Mutations in a nanobody modelled against a Bacillaceae helix-turn-helix protein

The nanobody covers a mostly helical surface of its target, a helix-turn-helix domain-containing protein from Bacillaceae. Charged and polar side chains mix there with nonpolar ones, and short loops border the helices. Nothing here is measured in a laboratory: structures and outcomes alike are computed predictions.

Target sequence: MEIGPLIKLHRIKQSMTQEDLAAGIVSESYLSKIENQKTDASPEVIALLCERLGIQLNAENEDMIKEKAEEWLRFFMMRIVEKNGTQSTKN

Starting nanobody: EVQLVESGGGLVQTGDSLRLSCAASGSDFGDGNKAWFRQAPGKQRELVARVNYKGYTTYADFAKVRFTISRDTAKQTVYLQMSSLRPEDTAVYYCAVFHFLDWYWGQGTQVTVSS

The predicted pose of the binder on its target:
């Protein structure tokens, strides 16, 4: 999972608006572009956004954080598939 | 694992102040974001306030002026100071910890504000 979608997922799951997350760091429209992979943000901007979200991102844990987010999505997709009566893949 | 116990709720009058407390244990309390949510009868649970591991706070619009979230890392405790309470603040208040993209909830404490 790329960093932009990771930021978006953590923001949404924590019930934060883009305004809440962006305040004092970037504009809401710029945050939207970051979350949707429409721009490359500087490492400093990414670090501030992650810190605000409570993501303690560093070289030691970055892969673990991304892997847990992908695992969460797999479980979420499994629940949708089971509810719809199909298994194994999500379109 | 995390275990959350809320306290400090009760029946109060319009204009009163009240402090809610949440005691938590487990390795995830110090690492995860903390929050207070509330749920009034017939409504969806909504965020009141949250605080990250560095102490940065975020508030719902209705709470920005009247409520303050804080944490005491040494006591593994998070607080919600509520001031100028109104009848519309009547709800069950839940302490929560964010872990693995989900909130873990306490059992909640009832706050009732009479006119």

Residues are numbered sequentially along each chain, without an antibody numbering scheme. Mutations are always in the binder, and each round is compared with the baseline, the best design so far. In the starting model, the binder's CDR3 loop lies against target L9, H10, K13, Q14, K68, A69 and W72. CDR2 covers target M16, D20 and the stretch around R52, while binder N33 in CDR1 reaches target Q14 and L53.

Round 1 tests N52→Y + F98→R + F100→W, and predicted binding is much weaker. Binder N52 hydrogen-bonds to the backbone of target E51, F98 lies against target K13 and Q14, and F100 against target K68. The variant cannot be placed reliably, so its contacts are unknown. Arginine beside a lysine may be repelled, and the larger rings may crowd their sites. The starting design remains the baseline.

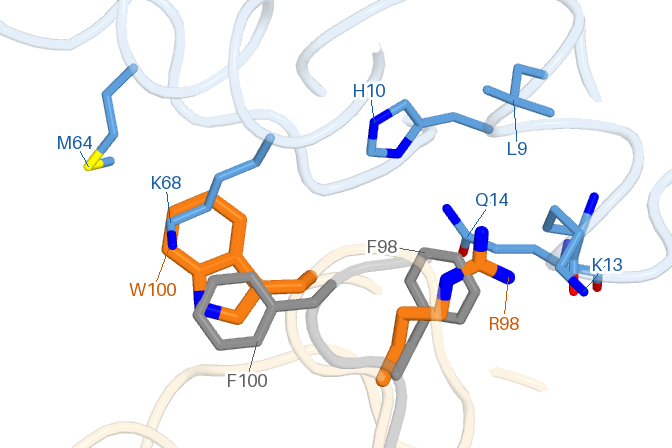
F100→W and F98→R near target K13, Q14 and K68, with the variant laid onto the earlier pose; old side chains are gray, new ones orange and target residues blue. Dashes in these pictures mark polar contacts in a single prediction; the description keeps to bonds found in a majority of the models.

In round 2, D31→N + Y53→Q + F100→P + D102→T comes out far behind in the prediction and is dropped. Binder D31 only grazes target Q56, but Y53 rests on target G54 and Q56, and D102 forms a salt bridge with target K13 and a hydrogen bond to target W72. No dependable pose emerges. Removing two rings and the acid may cost too much together.

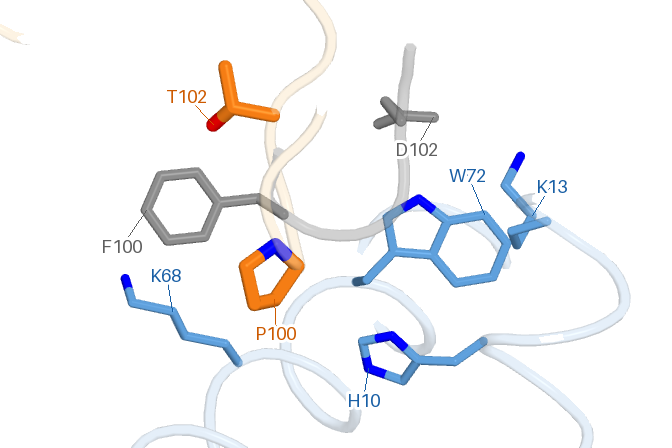
F100→P and D102→T, laid onto the earlier pose near target K13, K68 and W72.

Round 3, Y53→F + F98→S + D102→G, is less likely to bind, by the model, and is not kept. Phenylalanine preserves the ring at binder position 53, but serine offers little to cover target K13 and Q14, and glycine has no charge to pair with that lysine. With the pose uncertain, these explanations are inferences.

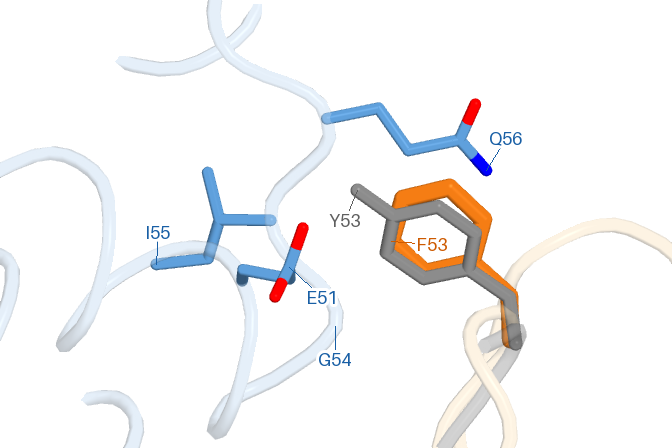
Y53→F, laid onto the earlier pose beside target G54 and Q56.

With D31→E + Y56→V + F98→W in round 4, predicted binding falls sharply and the baseline stands. Binder Y56 both lies against target R52 and hydrogen-bonds to it, and valine has neither the ring nor the hydroxyl. Tryptophan may also be too bulky beside target K13 and Q14, though the model gives no firm arrangement to check.

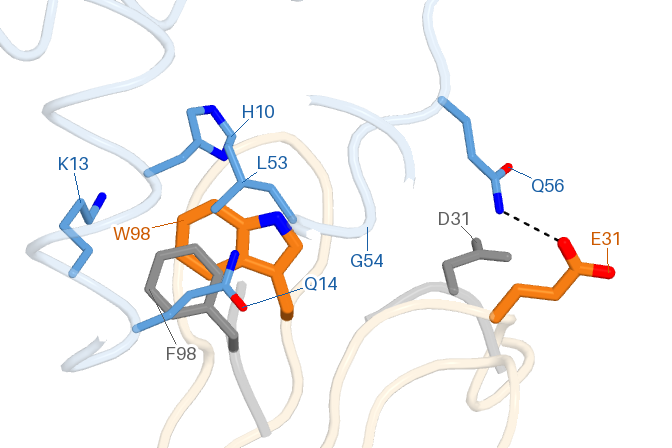
F98→W and D31→E, with target K13, Q14 and Q56.

Round 5 combines N33→R + Y53→K + D102→N, which lands far behind in the prediction and is discarded. Binder N33 hydrogen-bonds to target Q14 and the backbone of target L53, in a space that may not admit arginine. All three mutations also make the binder more positive, plausibly a poor match for target K13, R52 and K68. The placement is unresolved.

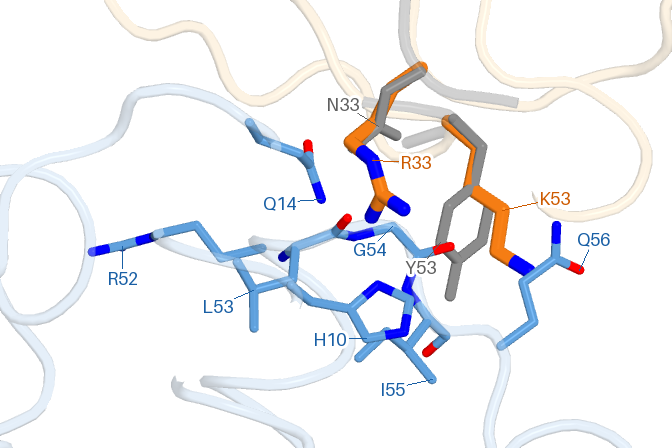
N33→R and Y53→K, laid onto the earlier pose near target Q14, L53, G54 and Q56.

For round 6, Y53→F + F100→S + L101→F + D102→S gives weaker predicted binding, leaving the baseline unchanged. Binder L101 sits among target L9, H10, K13, A69 and W72. Phenylalanine keeps it nonpolar, but the flanking serines remove a ring from target K68 and an acid from target K13. Without a trustworthy pose, no single mutation can be blamed.

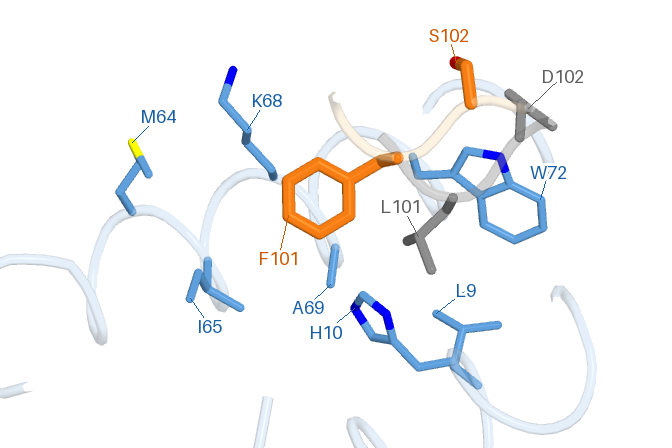
L101→F and D102→S, laid onto the earlier pose among target L9, H10, K68, A69 and W72.

Round 7, K54→R + F100→G + L101→V, is far less likely to bind, by the model, and is set aside. Arginine keeps the charge of binder K54, which touches target E51. The other mutations shrink CDR3 where it meets target K68 and the patch around L9 and W72. The model settles on no pose, perhaps because too little nonpolar surface remains.

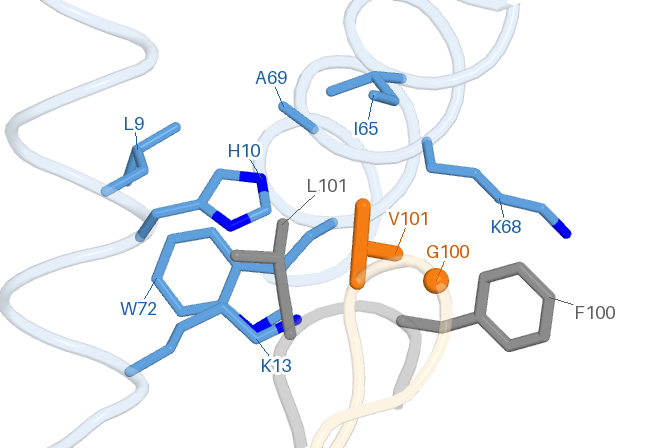
L101→V and F100→G, with target L9, K68, A69 and W72.

In round 8, R50→V + N52→D + L101→K makes predicted binding much weaker and is rejected. Binder R50 lies on target M16 and hydrogen-bonds to target Q14 and the R52 backbone, bonds that a valine side chain cannot make. Lysine at binder position 101 would bring charge into a largely nonpolar patch flanked by target lysines. The new contacts cannot be established.

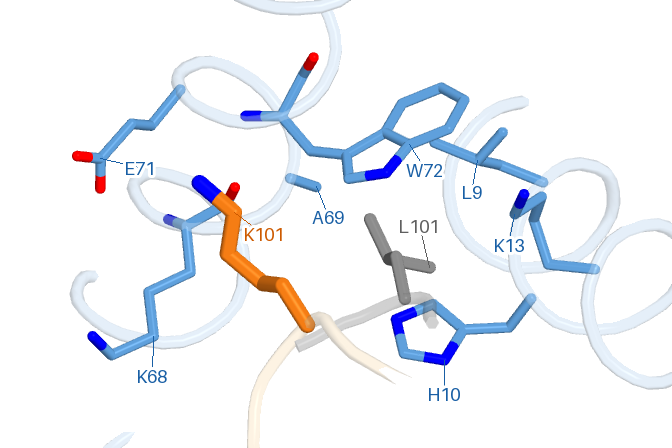
L101→K, laid onto the earlier pose among target L9, K13, K68 and W72.

Round 9 brings G30→S + N52→F + Y53→P + D102→T, and the variant trails far behind in the prediction. Binder G30 has no lasting target contact. Phenylalanine cannot replace binder N52's hydrogen bond and may crowd the backbone of target E51, while threonine again removes the CDR3 acid. The pose is indeterminate, and nothing is carried forward.

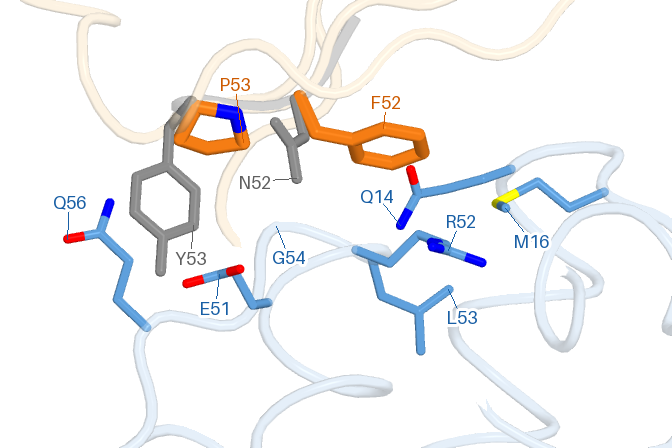
N52→F and Y53→P, laid onto the earlier pose near target E51, R52 and G54.

Round 10, N52→G + Y53→R + Y56→K + F98→Y, comes out behind in the prediction and is not adopted. Two CDR2 rings, one resting on target R52, become positive side chains that this arginine could repel. Binder position 98 gains a hydroxyl near target K13 and Q14. The model offers no reliable complex to distinguish these effects.

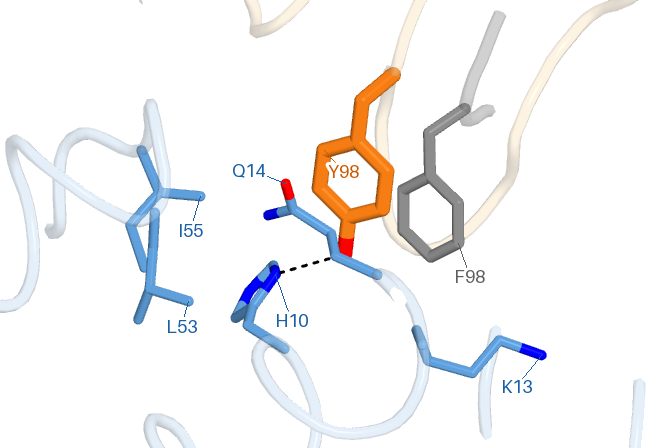
F98→Y, with target H10, K13 and Q14.

After N33→P + R50→P + N52→K in round 11, predicted binding is far weaker, and the starting design stays. All three original residues hydrogen-bond to target Q14 or the backbone from E51 to L53. Prolines cannot donate such bonds and may distort the strands supporting the binder's loops. No convincing pose is found.

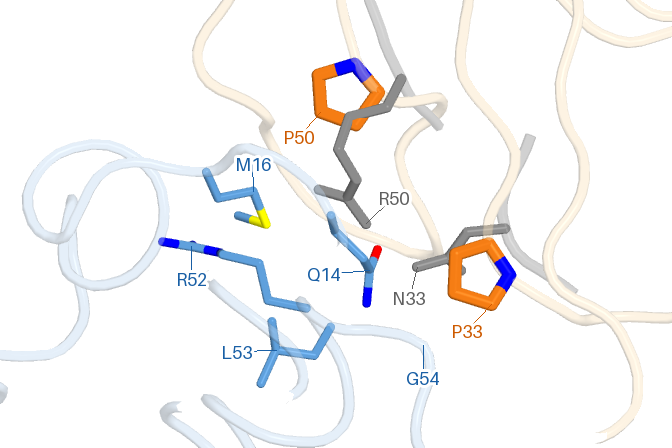
N33→P and R50→P, laid onto the earlier pose near target Q14, M16, R52 and L53.

Round 12 tests Y56→L + L101→F + D102→E, which is more likely to bind, by the model, and becomes the baseline. Binder F101 keeps the leucine's contacts and adds target K68, suggesting that the ring fills this patch more fully. Binder E102 only brushes target K68, giving up the bonds to K13 and W72, so that salt bridge is dispensable here. Binder L56 trades target R52 for E51. Elsewhere, binder L47 gains target S15, F98 gains H10 and F100 gains N61. L101→F also appears in round 6, so its companions evidently matter.

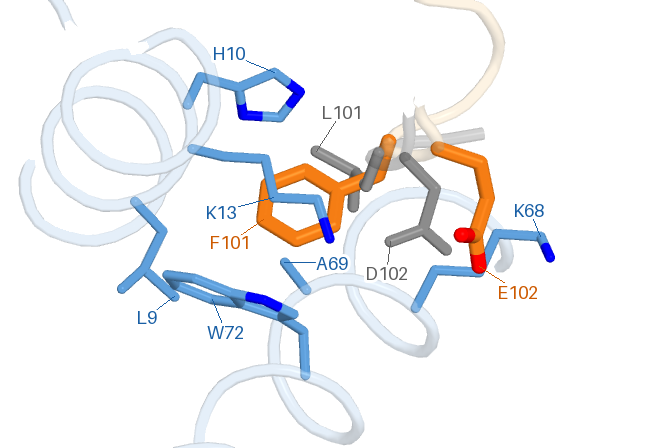
L101→F and D102→E among target L9, K13, K68 and W72, with the old binder laid onto the new pose.

In round 13, K54→S + F98→E + F100→Y is much less likely to bind, by the model, and is dropped. In this baseline, binder K54 forms a salt bridge with target E51, F98 covers target H10, K13 and Q14, and F100 lies on target N61, M64 and I65. The variant's placement is uncertain. Making both CDR3 positions more polar may spoil their packing, even with target K13 available to pair with an acid.

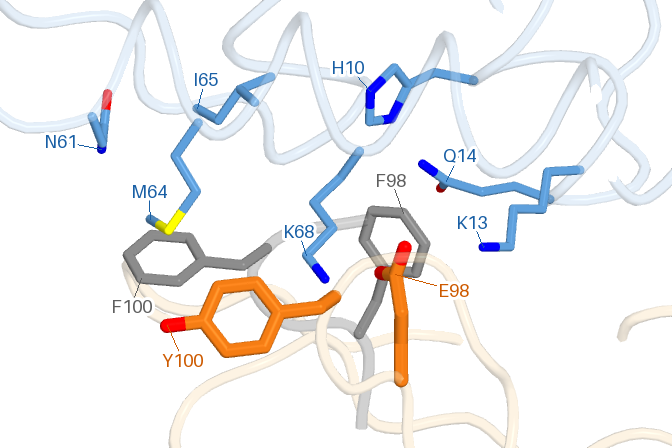
F100→Y and F98→E, with target K13, Q14, N61, M64 and I65.

Round 14, N33→V + Y53→P + L56→Y, comes out far ahead in the prediction and replaces the baseline. Binder Y56 returns to target R52, where an aromatic ring suits the flat, charged end of arginine, and binder N52 now packs there too. Yet binder V33 loses the asparagine's hydrogen bonds and only skims target Q14, L53 and G54. Binder P53 hardly reaches target G54, and binder K54 loses its salt bridge. The contacts do not explain so large a gain; proline may help by stiffening CDR2, although it does not rescue round 9.

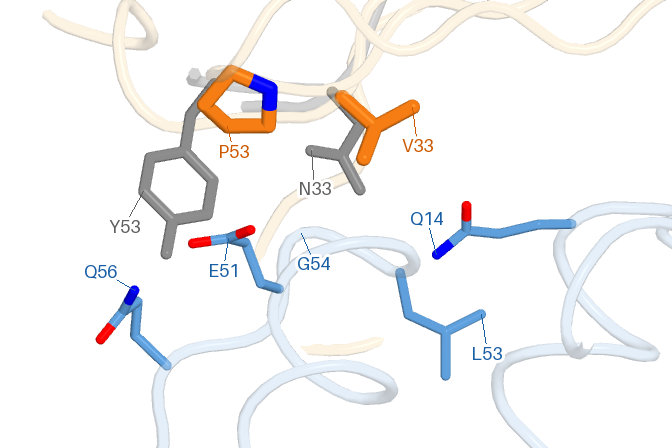
N33→V and Y53→P, with target Q14, L53, G54 and Q56.

With R50→H + F98→M + F101→M in round 15, predicted binding weakens greatly, so the round 14 design is retained. Histidine is probably too short to span target Q14 and the R52 backbone as binder R50 does. The methionines remove rings from either side of target H10 and K13. Lacking a secure pose, the model cannot apportion the loss.

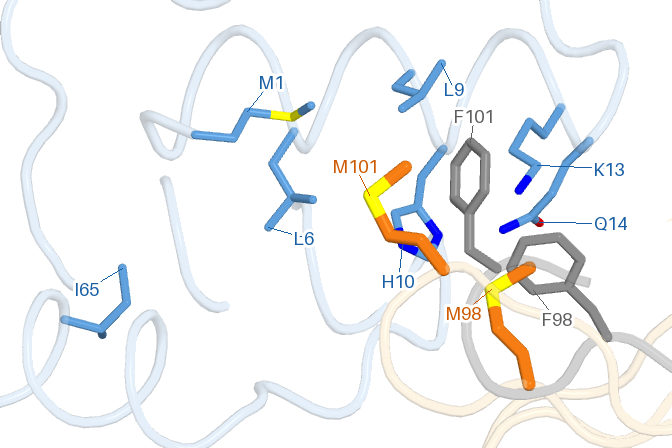
F101→M and F98→M, with target L9, H10, K13 and Q14.

Round 16, K54→N + F98→Q + F101→N, falls far behind in the prediction and is discarded. Binder K54 by now only packs against target E51, whereas the phenylalanines cover target L9, H10, K13, Q14 and W72 between them. Polar amides are probably poor substitutes for that nonpolar cover. The binder's position is again unresolved.

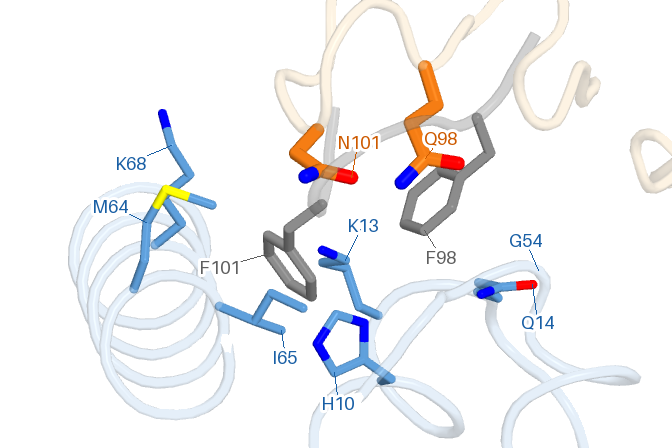
F101→N and F98→Q, with target H10, K13, Q14 and K68.

In round 17, N52→F + K54→D + F101→L gives much weaker predicted binding and is not kept. Binder D54 gains a salt bridge with target R52, and binder D31 a hydrogen bond to target Q56. However, binder F52 exchanges hydrogen bonds to the target E51 and R52 backbone for packing on M16 and R52, and binder R50 loses its bonds to target Q14 and R52. The new ring may be displacing that arginine. Binder L101 also no longer reaches target W72, and binder L47 leaves target S15.

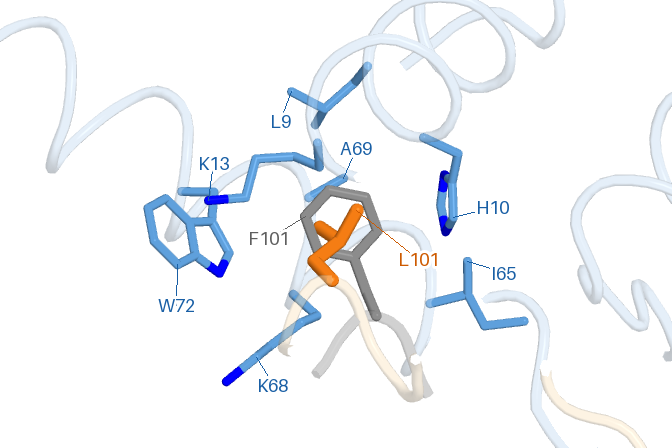
F101→L among target L9, H10, K13, K68, A69 and W72.

Round 18 combines N52→G + K54→D + F98→M + F100→L. Predicted binding is stronger, and this becomes the baseline. Binder D54 again pairs with target R52, but G52 barely meets that residue and binder R50 keeps its hydrogen bonds, suggesting that glycine leaves room where phenylalanine does not. Binder M98 retains target K13 and Q14 but loses H10, while L100 retains target N61 and I65 but loses M64. Binder V33, P53 and Y56 gain packing on target Q14, E51 and D20, respectively. N52→G, K54→D and F98→M each appear in earlier losing variants, so the credit belongs to the combination.

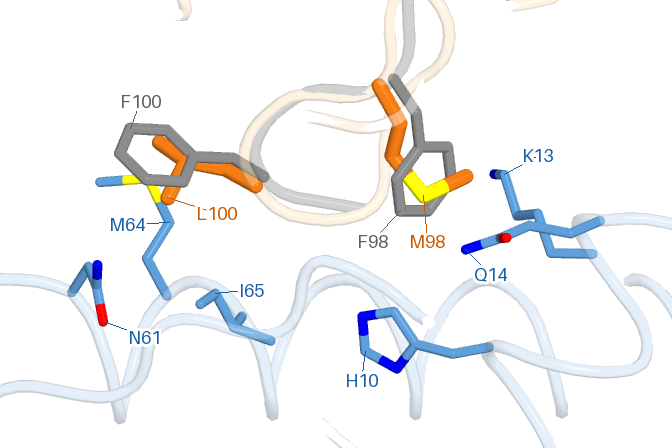
F100→L and F98→M, with target K13, Q14, N61 and I65.

The round 18 design is the best overall, far ahead of the start in the prediction and with a confidently modelled interface. It carries N33→V + N52→G + Y53→P + K54→D + F98→M + F100→L + L101→F + D102→E.

Final nanobody: EVQLVESGGGLVQTGDSLRLSCAASGSDFGDGVKAWFRQAPGKQRELVARVGPDGYTTYADFAKVRFTISRDTAKQTVYLQMSSLRPEDTAVYYCAVMHLFEWYWGQGTQVTVSS

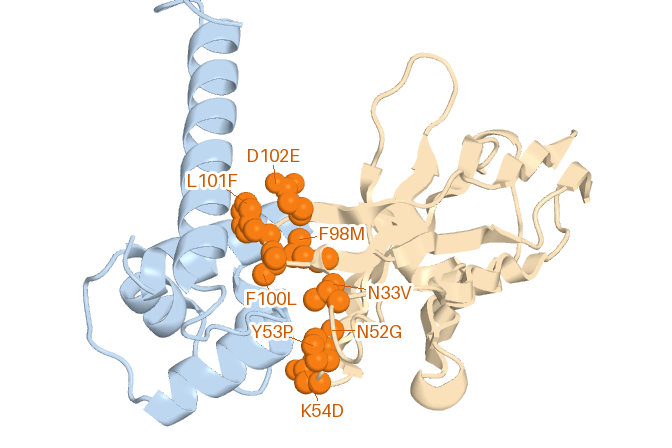
The whole final complex, with the target pale blue, the binder pale orange and side chains that differ from the start as orange spheres.

No mutation is tested alone, so the lessons rest on combinations. In CDR3, the predictions favor phenylalanine at binder position 101, against target L9, H10, K13, K68, A69 and W72. They favor medium to large nonpolar side chains at 98, over target K13 and Q14, and at 100, over target N61 and I65. Every improved design keeps an acid at binder position 102, though it need not form a salt bridge, and the unmutated binder W103 hydrogen-bonds to the target K13 backbone.

Across the rest of the site, the predictions favor binder R50 bridging target Q14 and the R52 backbone, with binder Y56 and D54 engaging target R52. Compact residues accompany them: valine at binder position 33, glycine at 52 and proline at 53. The changes to avoid, by the model, are replacing binder R50, putting a ring at 52, adding positive charge near the target's lysines and R52, and making binder positions 98, 100 or 101 small or polar.